# Fitting a minibinder to mannose-6-phosphate isomerase

This site on mannose-6-phosphate isomerase is built mostly from loops, where aromatic and aliphatic side chains lie among acids and bases. The chemical problem is to cover the nonpolar surface without stranding polar groups away from water.

Target sequence: MKKINVKEKLEKFSDYWSPRIVGELNGQQVKLAKLKGEFIWHSHEEEDEMFWIVKGKLKIEFKDKIVEIKENEFFIVPRGVEHKPIAEDEVHVMLFEPASTKHTGNEKHRLTNNDQEHL

Starting binder, 84 residues: SEEEEVVNALNKLVDAVEAPPNHSLKTYRGFLKGFEKILERALKLVRRTRREGMTKSQFATFMDVFITLYNAIDRAEKKIAALQ

Co-folded model of the target and the binder:
């Protein structure tokens, strides 16, 4: 049983769009990520996903609106809802989602970290 | 396939950036332009693929491509800034 310092964990990596697992509870994982740039439209059919902004500002585009999430705000994207995250400047986020969330990447790819790293 | 062509182009450019020795400012600016062109191509391809029905395999491929591109662009921009 150990407290987690979010800022300290965020200082241990610098790559974007590659979440690290920093905690687990009730079959869910707490992840930290750094985001910059515009990601792709996607949805998770079986999982809700929480975006909690630790530092900076994240926009999430939906079909009919754009939601802006500021520092110390969170937003839950329901399962099945298509969305596109947009980080105009570097954003630090905490994610909360099921441990069963499957990375949909095929096999290990030398260009990317293809497994979610525990920190 | 068109996805494979994007992956191959990206792999080739990443290999070139990572190859020793260190590169000049002009060369890093060239790499950055190359990554940005691949990003533009990937964005167009994603939009078209999404309209036609994107498979799970295609989605996974595009995720890998975009993660690689954004990190490669950031690294190139940092190298350019350090050399100026």
């Amino acid at each position: 049983m150990k407290k987690i310092n979010v800022k300290e964990k965020l200082e241990k990596f610098s790559d974007y769009w590659s979440p690290r697992i920093v905690g687990e509870l009730n079959g869910q994982q707490v992840k930290l990520a750094k985001l910059k740039g515009e990601f792709i439209w996607h949805s998770h059919e079986e999982e809700d996903e929480m975006f909690w902004i630790v530092k900076g500002k994240l926009k999430i585009e939906f079909k009919d609106k754009i939601v802006e999430i500021k520092e110390n705000e969170f937003f839950i994207v329901p399962r099945g809802v298509e969305h596109k995250p947009i980080a105009e400047d570097e954003v630090h986020v905490m994610l909360f989602e099921p441990a069963s969330t499957k990375h949909t990447g095929n096999e290990k790819h030398r260009l990317t970290n293809n497994d979610q790293e525990h920190l | 396939s068109e996805e494979e062509e994007v992956v191959n182009a990206l792999n080739k450019l990443v290999d070139a950036v990572e190859a020793p020795p260190n590169h000049s400012l002009k060369t890093y600016r060239g790499f950055l332009k190359g990554f940005e062109k691949i990003l533009e191509r990937a964005l167009k391809l994603v939009r078209r693929t999404r309209r036609e029905g994107m498979t799970k395999s295609q989605f996974a491929t595009f995720m890998d491509v975009f993660i690689t591109l954004y990190n490669a662009i950031d690294r190139a921009e940092k190298k350019i800034a350090a050399l100026q």

Each mutant is compared with the template, the best design so far. All structures and binding outcomes here are predicted by a computer model of the interface, and none is measured.

## Mutant 1: R50K/M63Y

What do lysine in helix 2 and tyrosine in helix 3 do together?

Result: Computed binding goes down. In the template, R50 lies against target W41 and forms a salt bridge with target E82, while M63 touches target F39. The mutant cannot be placed reliably, and neither mutation can be blamed alone.

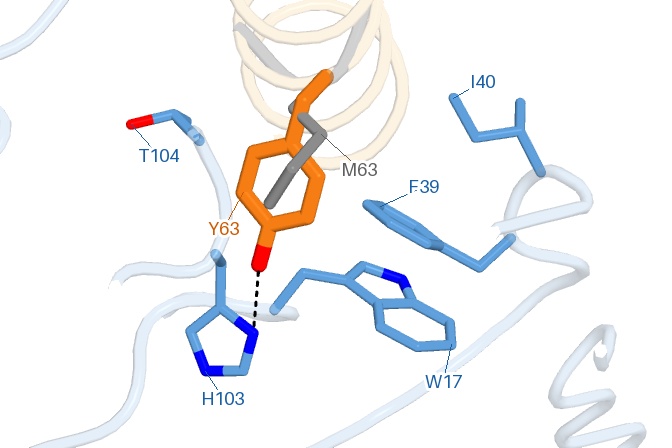
M63Y near target W17, F39 and I40, with the old side chain gray, the new one orange and target residues blue. Here and below, any dashes link polar atoms that lie close in one sampled model; the description keeps to bonds found in a majority of the models.

## Mutant 2: R50Y

How does an aromatic ring fare at position 50?

Result: The mutant is expected to be a weaker binder. Tyrosine cannot keep arginine's salt bridge to target E82, which may matter in this template, but the new contacts are uncertain.

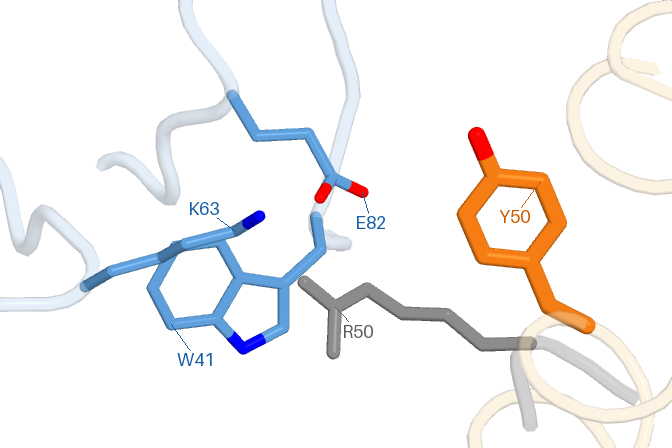
R50Y overlaid on the template's pose, beside target W41, K63 and E82.

## Mutant 3: V17L

What does a larger aliphatic side chain do in helix 1?

Result: Computed binding is about the same, and the template stays. Neither valine nor leucine touches the target consistently here.

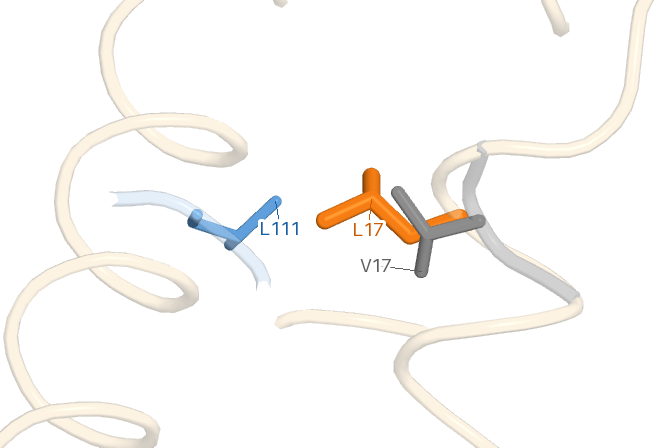
V17L with target L111.

## Mutant 4: F66G

What follows from removing a side chain in helix 3?

Result: F66G is predicted to diminish binding. The ring rests on target F39 and I40 in the template. No dependable arrangement emerges for the mutant, but glycine probably uncovers this patch and may loosen the helix.

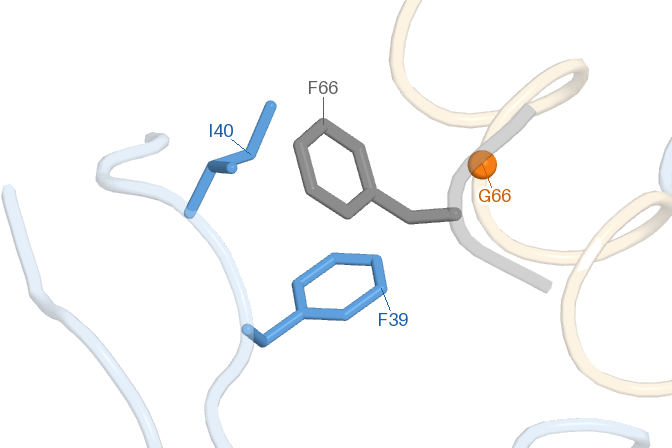
F66G beside target F39 and I40.

## Mutant 5: F59L/D64Y

What if helix 3 trades a ring at one position for a ring at another?

Result: Computed binding falls. The template's F59 meets target I40 and H42, and its D64 meets target T112. The mutant's placement is unresolved, so contacts cannot show which mutation is responsible.

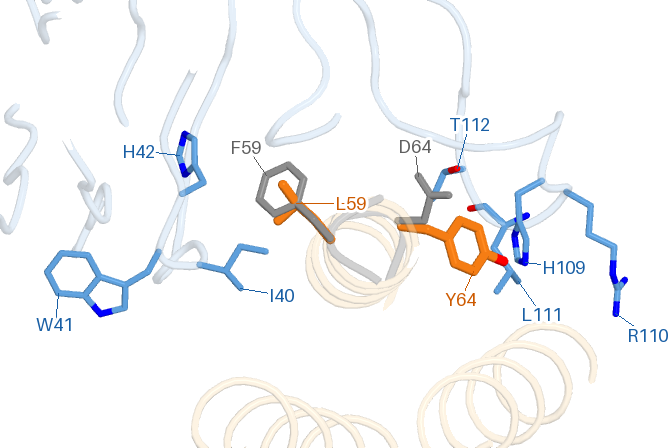
F59L/D64Y overlaid on the template's pose, near target I40, H42 and T112.

## Mutant 6: F59E

How does an acid fare at position 59?

Result: Computed binding goes up sharply, and this mutant becomes the template. E59 keeps the contact with target H42 but gives up I40. Elsewhere, binder E18 and R47 gain salt bridges to target R110 and E38, respectively, and binder K56 gains a hydrogen bond to the target's S43 backbone. The benefit may come from the binder settling differently, more than from glutamate's own contact.

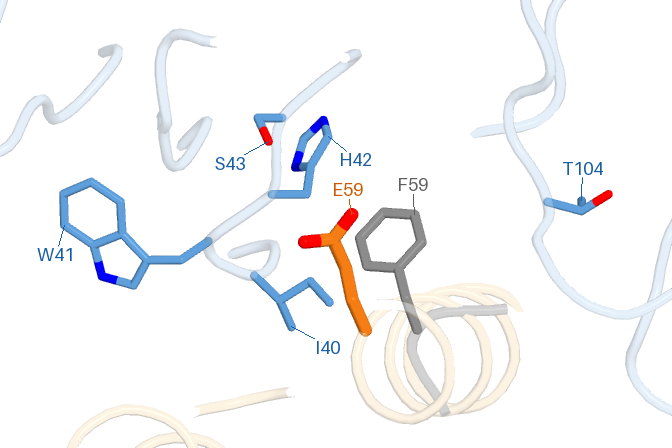
F59E among target I40, W41, H42 and S43.

## Mutant 7: R50Y

What does tyrosine at position 50 do with E59 present?

Result: It is predicted to boost binding greatly and joins the template. R50 pairs with target E82 but also sits near the like charge of target K63. Y50 keeps the contact with target W41, hydrogen-bonds to E82 and presumably relieves the repulsion. Binder V14, L43 and M54 also gain contacts. Since the same mutation lowers computed binding in mutant 2, its value apparently depends on the interface established with E59.

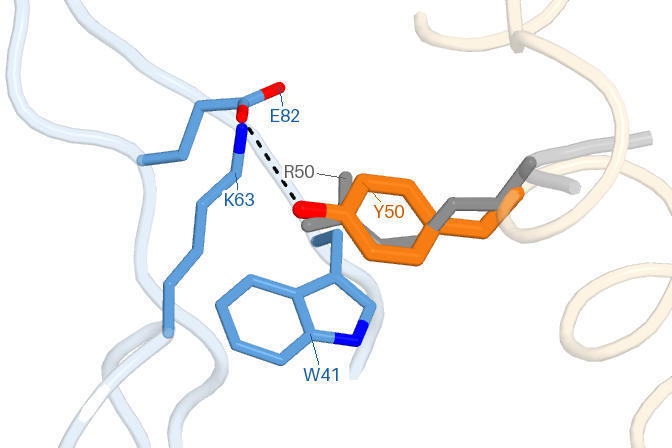
R50Y beside target W41, K63 and E82.

## Mutant 8: E36K

What does reversing a charge in helix 2 do?

Result: The mutant is expected to be a much weaker binder. E36 has no lasting contact with the target, and the mutant has no reliable placement, so contacts do not explain the loss.

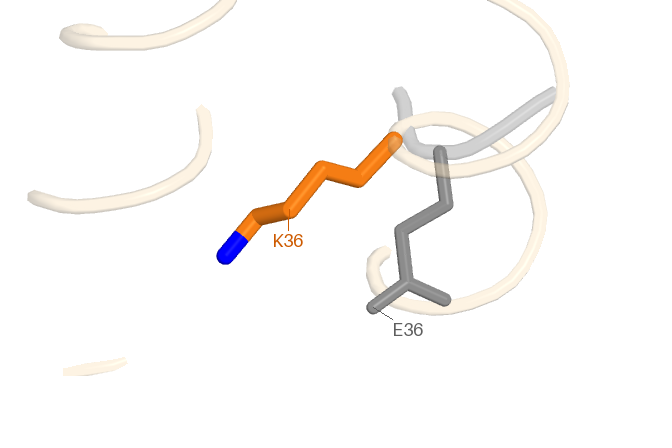
E36K overlaid on the template's pose, with no target residue close enough to draw.

## Mutant 9: V14Y/Y50E

What happens with tyrosine in helix 1 and glutamate in helix 2?

Result: Computed binding drops steeply. V14 touches target R110 and L111, whereas Y14 touches only L111. E50 still meets target W41 but loses the hydrogen bond to target E82, an acid that may repel it. The salt bridge from binder E18 to target R110 also disappears. Either mutation could contribute.

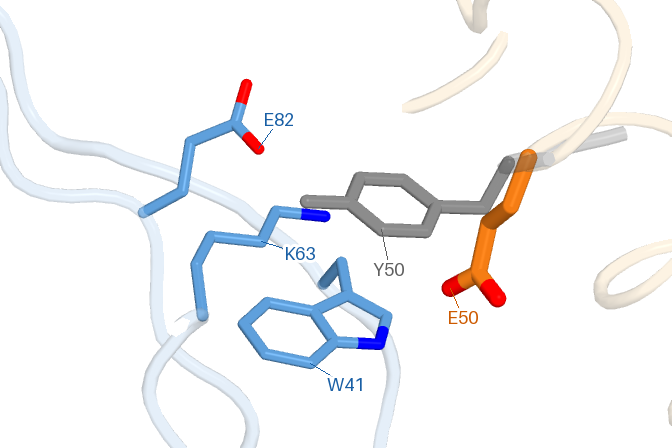
Y50E beside target W41, K63 and E82.

## Mutant 10: F66L/R75I

How do two aliphatic replacements in helix 3 fare?

Result: Computed binding goes up, and both enter the template. L66 keeps target F39 but releases I40, which binder M54 now touches. I75 rests against target L111, which arginine only grazes. Hydrogen bonds form from binder N11 and Y50 to target R110 and K63, respectively, while those from binder K56 to target S43 vanish. Better nonpolar cover of L111 is a plausible cause, though neither mutation is tested alone.

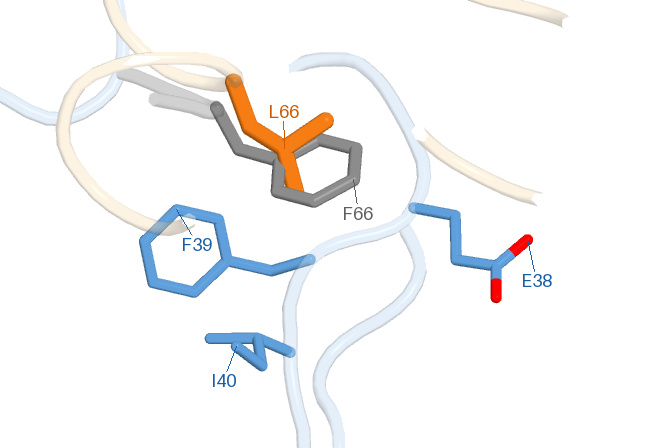
F66L beside target E38, F39 and I40.

## Mutant 11: E18L/M63K

What if helix 1 loses a charge and helix 3 acquires one?

Result: Predicted binding is essentially unchanged, so the template stays. L18 keeps target L111 but loses the salt bridge to R110. K63 retains methionine's contacts with target F39 and I40, perhaps through its hydrocarbon stem, but not those with H42 and T104. The effects may be small or may cancel.

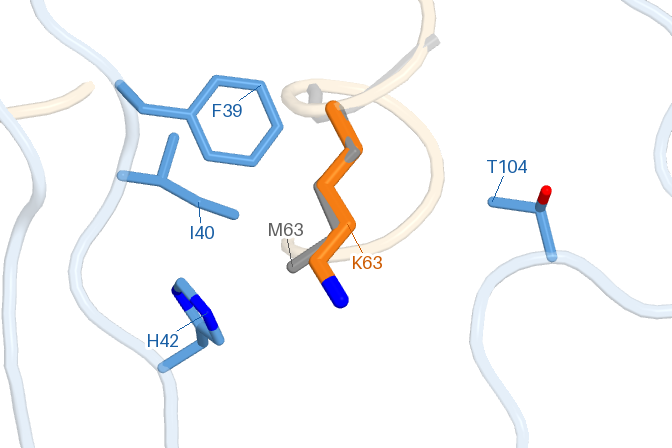
M63K among target F39, I40, H42 and T104.

## Mutant 12: D15K/T68D

What do a base in helix 1 and an acid in helix 3 do together?

Result: The pair is predicted to diminish binding. D15 forms a salt bridge with target R110, which K15 hardly reaches. D68 hydrogen-bonds to target H109, which threonine only brushes. The lost charge pair may outweigh that new bond, although the two effects are not separated.

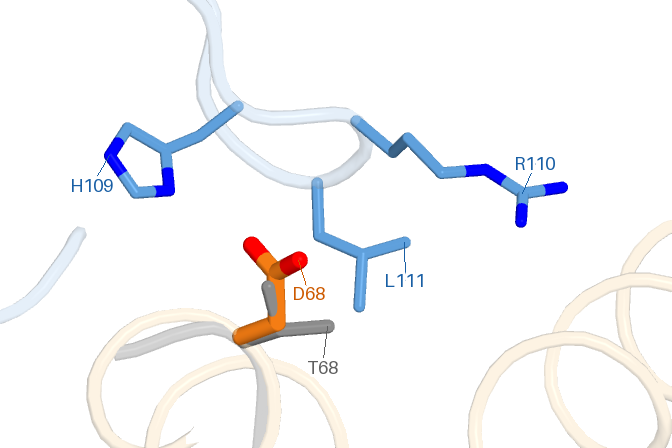
T68D beside target H109, R110 and L111.

## Mutant 13: E59F/Y70F

How does helix 3 fare with phenylalanine at both positions?

Result: Computed binding goes far down, and the mutant's placement is uncertain. E59 only skims target I40, W41 and H42, but E59F undoes an earlier large gain. Y70F removes the hydroxyl that bonds to the target's E38 backbone. Both may contribute.

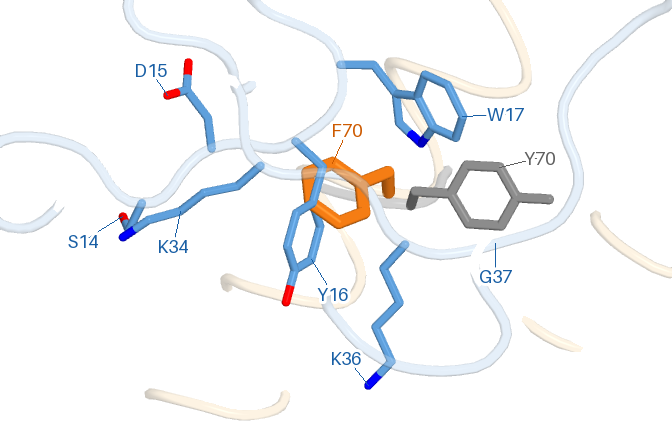
Y70F overlaid on the template's pose, near target Y16, W17, K36 and G37.

## Mutant 14: D64N

What does exchanging an acid for its amide do in helix 3?

Result: Computed binding holds about level, and the template keeps D64. Both side chains touch and hydrogen-bond to target H109, suggesting that this contact does not need a charge.

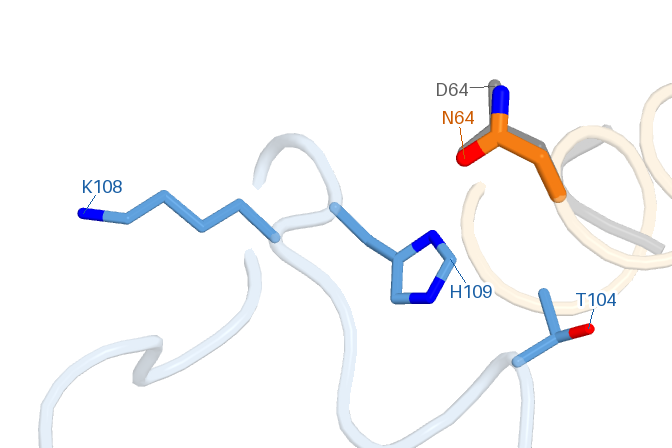
D64N beside target T104, K108 and H109.

## Mutant 15: H23Y

What does tyrosine do in a loop of the binder?

Result: A weaker binder is expected. Neither residue engages the target consistently, so the contacts offer no explanation.

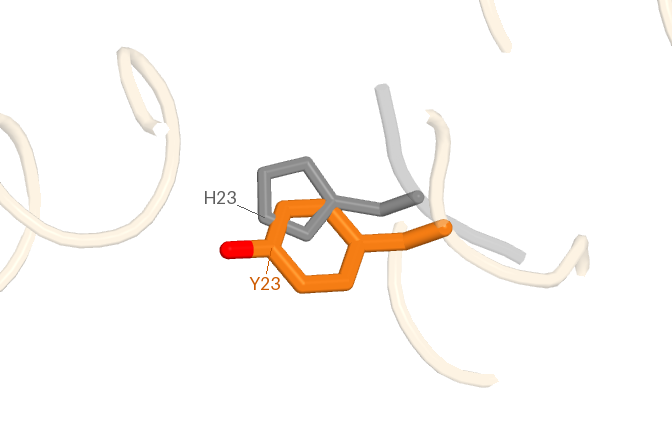
H23Y, with no target residue close enough to draw.

## Mutant 16: Y70F

What happens when only the hydroxyl at position 70 is removed?

Result: Y70F is predicted to diminish binding greatly. The ring still lies against target W17, G37 and E38, and also meets K36, but the hydrogen bond to the E38 backbone is gone. Binder N11 and N71 lose contacts too. The hydroxyl probably anchors the helix while satisfying a backbone group that the ring shields from water.

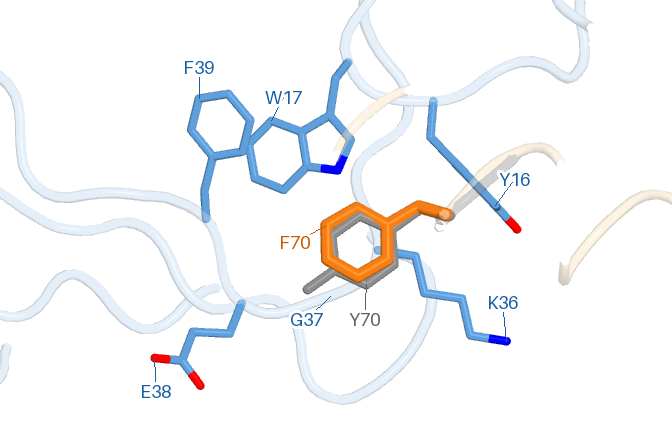
Y70F among target W17, K36, G37 and E38.

## Mutant 17: T68A

How does a smaller side chain fare at position 68 in helix 3?

Result: Computed binding goes down sharply. Threonine and alanine both make only glancing contact around target H109 and L111, which explains little. However, binder N11 and V14 lose target R110, and binder E18 loses target L111, so threonine may help position helix 1 against this loop.

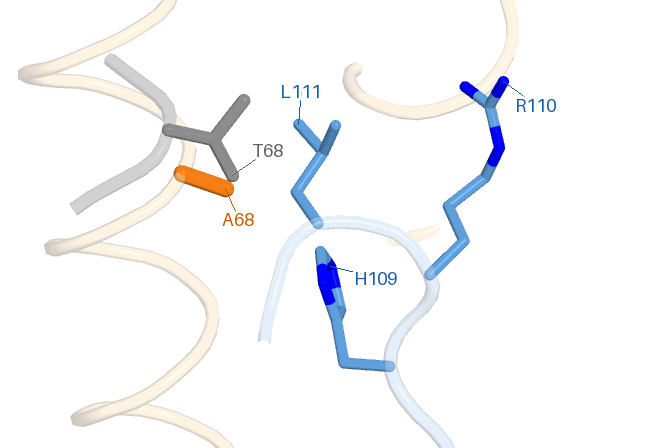
T68A beside target H109, R110 and L111.

## The final design

Mutant 10 is the best overall. It carries R50Y/F59E/F66L/R75I and is expected to be a much stronger binder than the starting design.

Final sequence: SEEEEVVNALNKLVDAVEAPPNHSLKTYRGFLKGFEKILERALKLVRRTYREGMTKSQEATFMDVLITLYNAIDIAEKKIAALQ

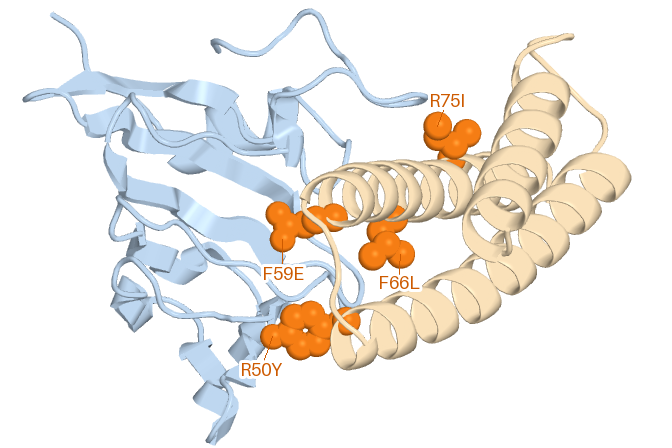
The final complex, with the target pale blue, the binder pale orange and side chains that differ from the start as orange spheres.

## What this target wants from a binder

The predictions favor a helix 3 that combines nonpolar cover with backbone hydrogen bonds. Binder M63, L66 and I67 gather around target F39, and I75 covers target L111. Binder Y70 and N71 bond to the target backbone at E38 and Y16, respectively. The tyrosine hydroxyl at position 70 has the clearest support, while I67 and N71 are untested.

Glutamate is favored over phenylalanine at binder position 59. With it in place, position 50 favors tyrosine, whose ring meets target W41 and whose hydroxyl reaches target K63 and E82. Complementary charges flank these contacts: binder R47 pairs with target E38, and binder D15 and E18 pair with target R110. The double mutants suggest that D15 is the harder acid to spare. Position 64 accepts either aspartate or asparagine.

The predictions disfavor Y70F, T68A and glycine at position 66. Less conclusively, they warn against placing like charges opposite target E82 or R110. E36K and H23Y also lower computed binding, so a position without direct contacts cannot be assumed free to change.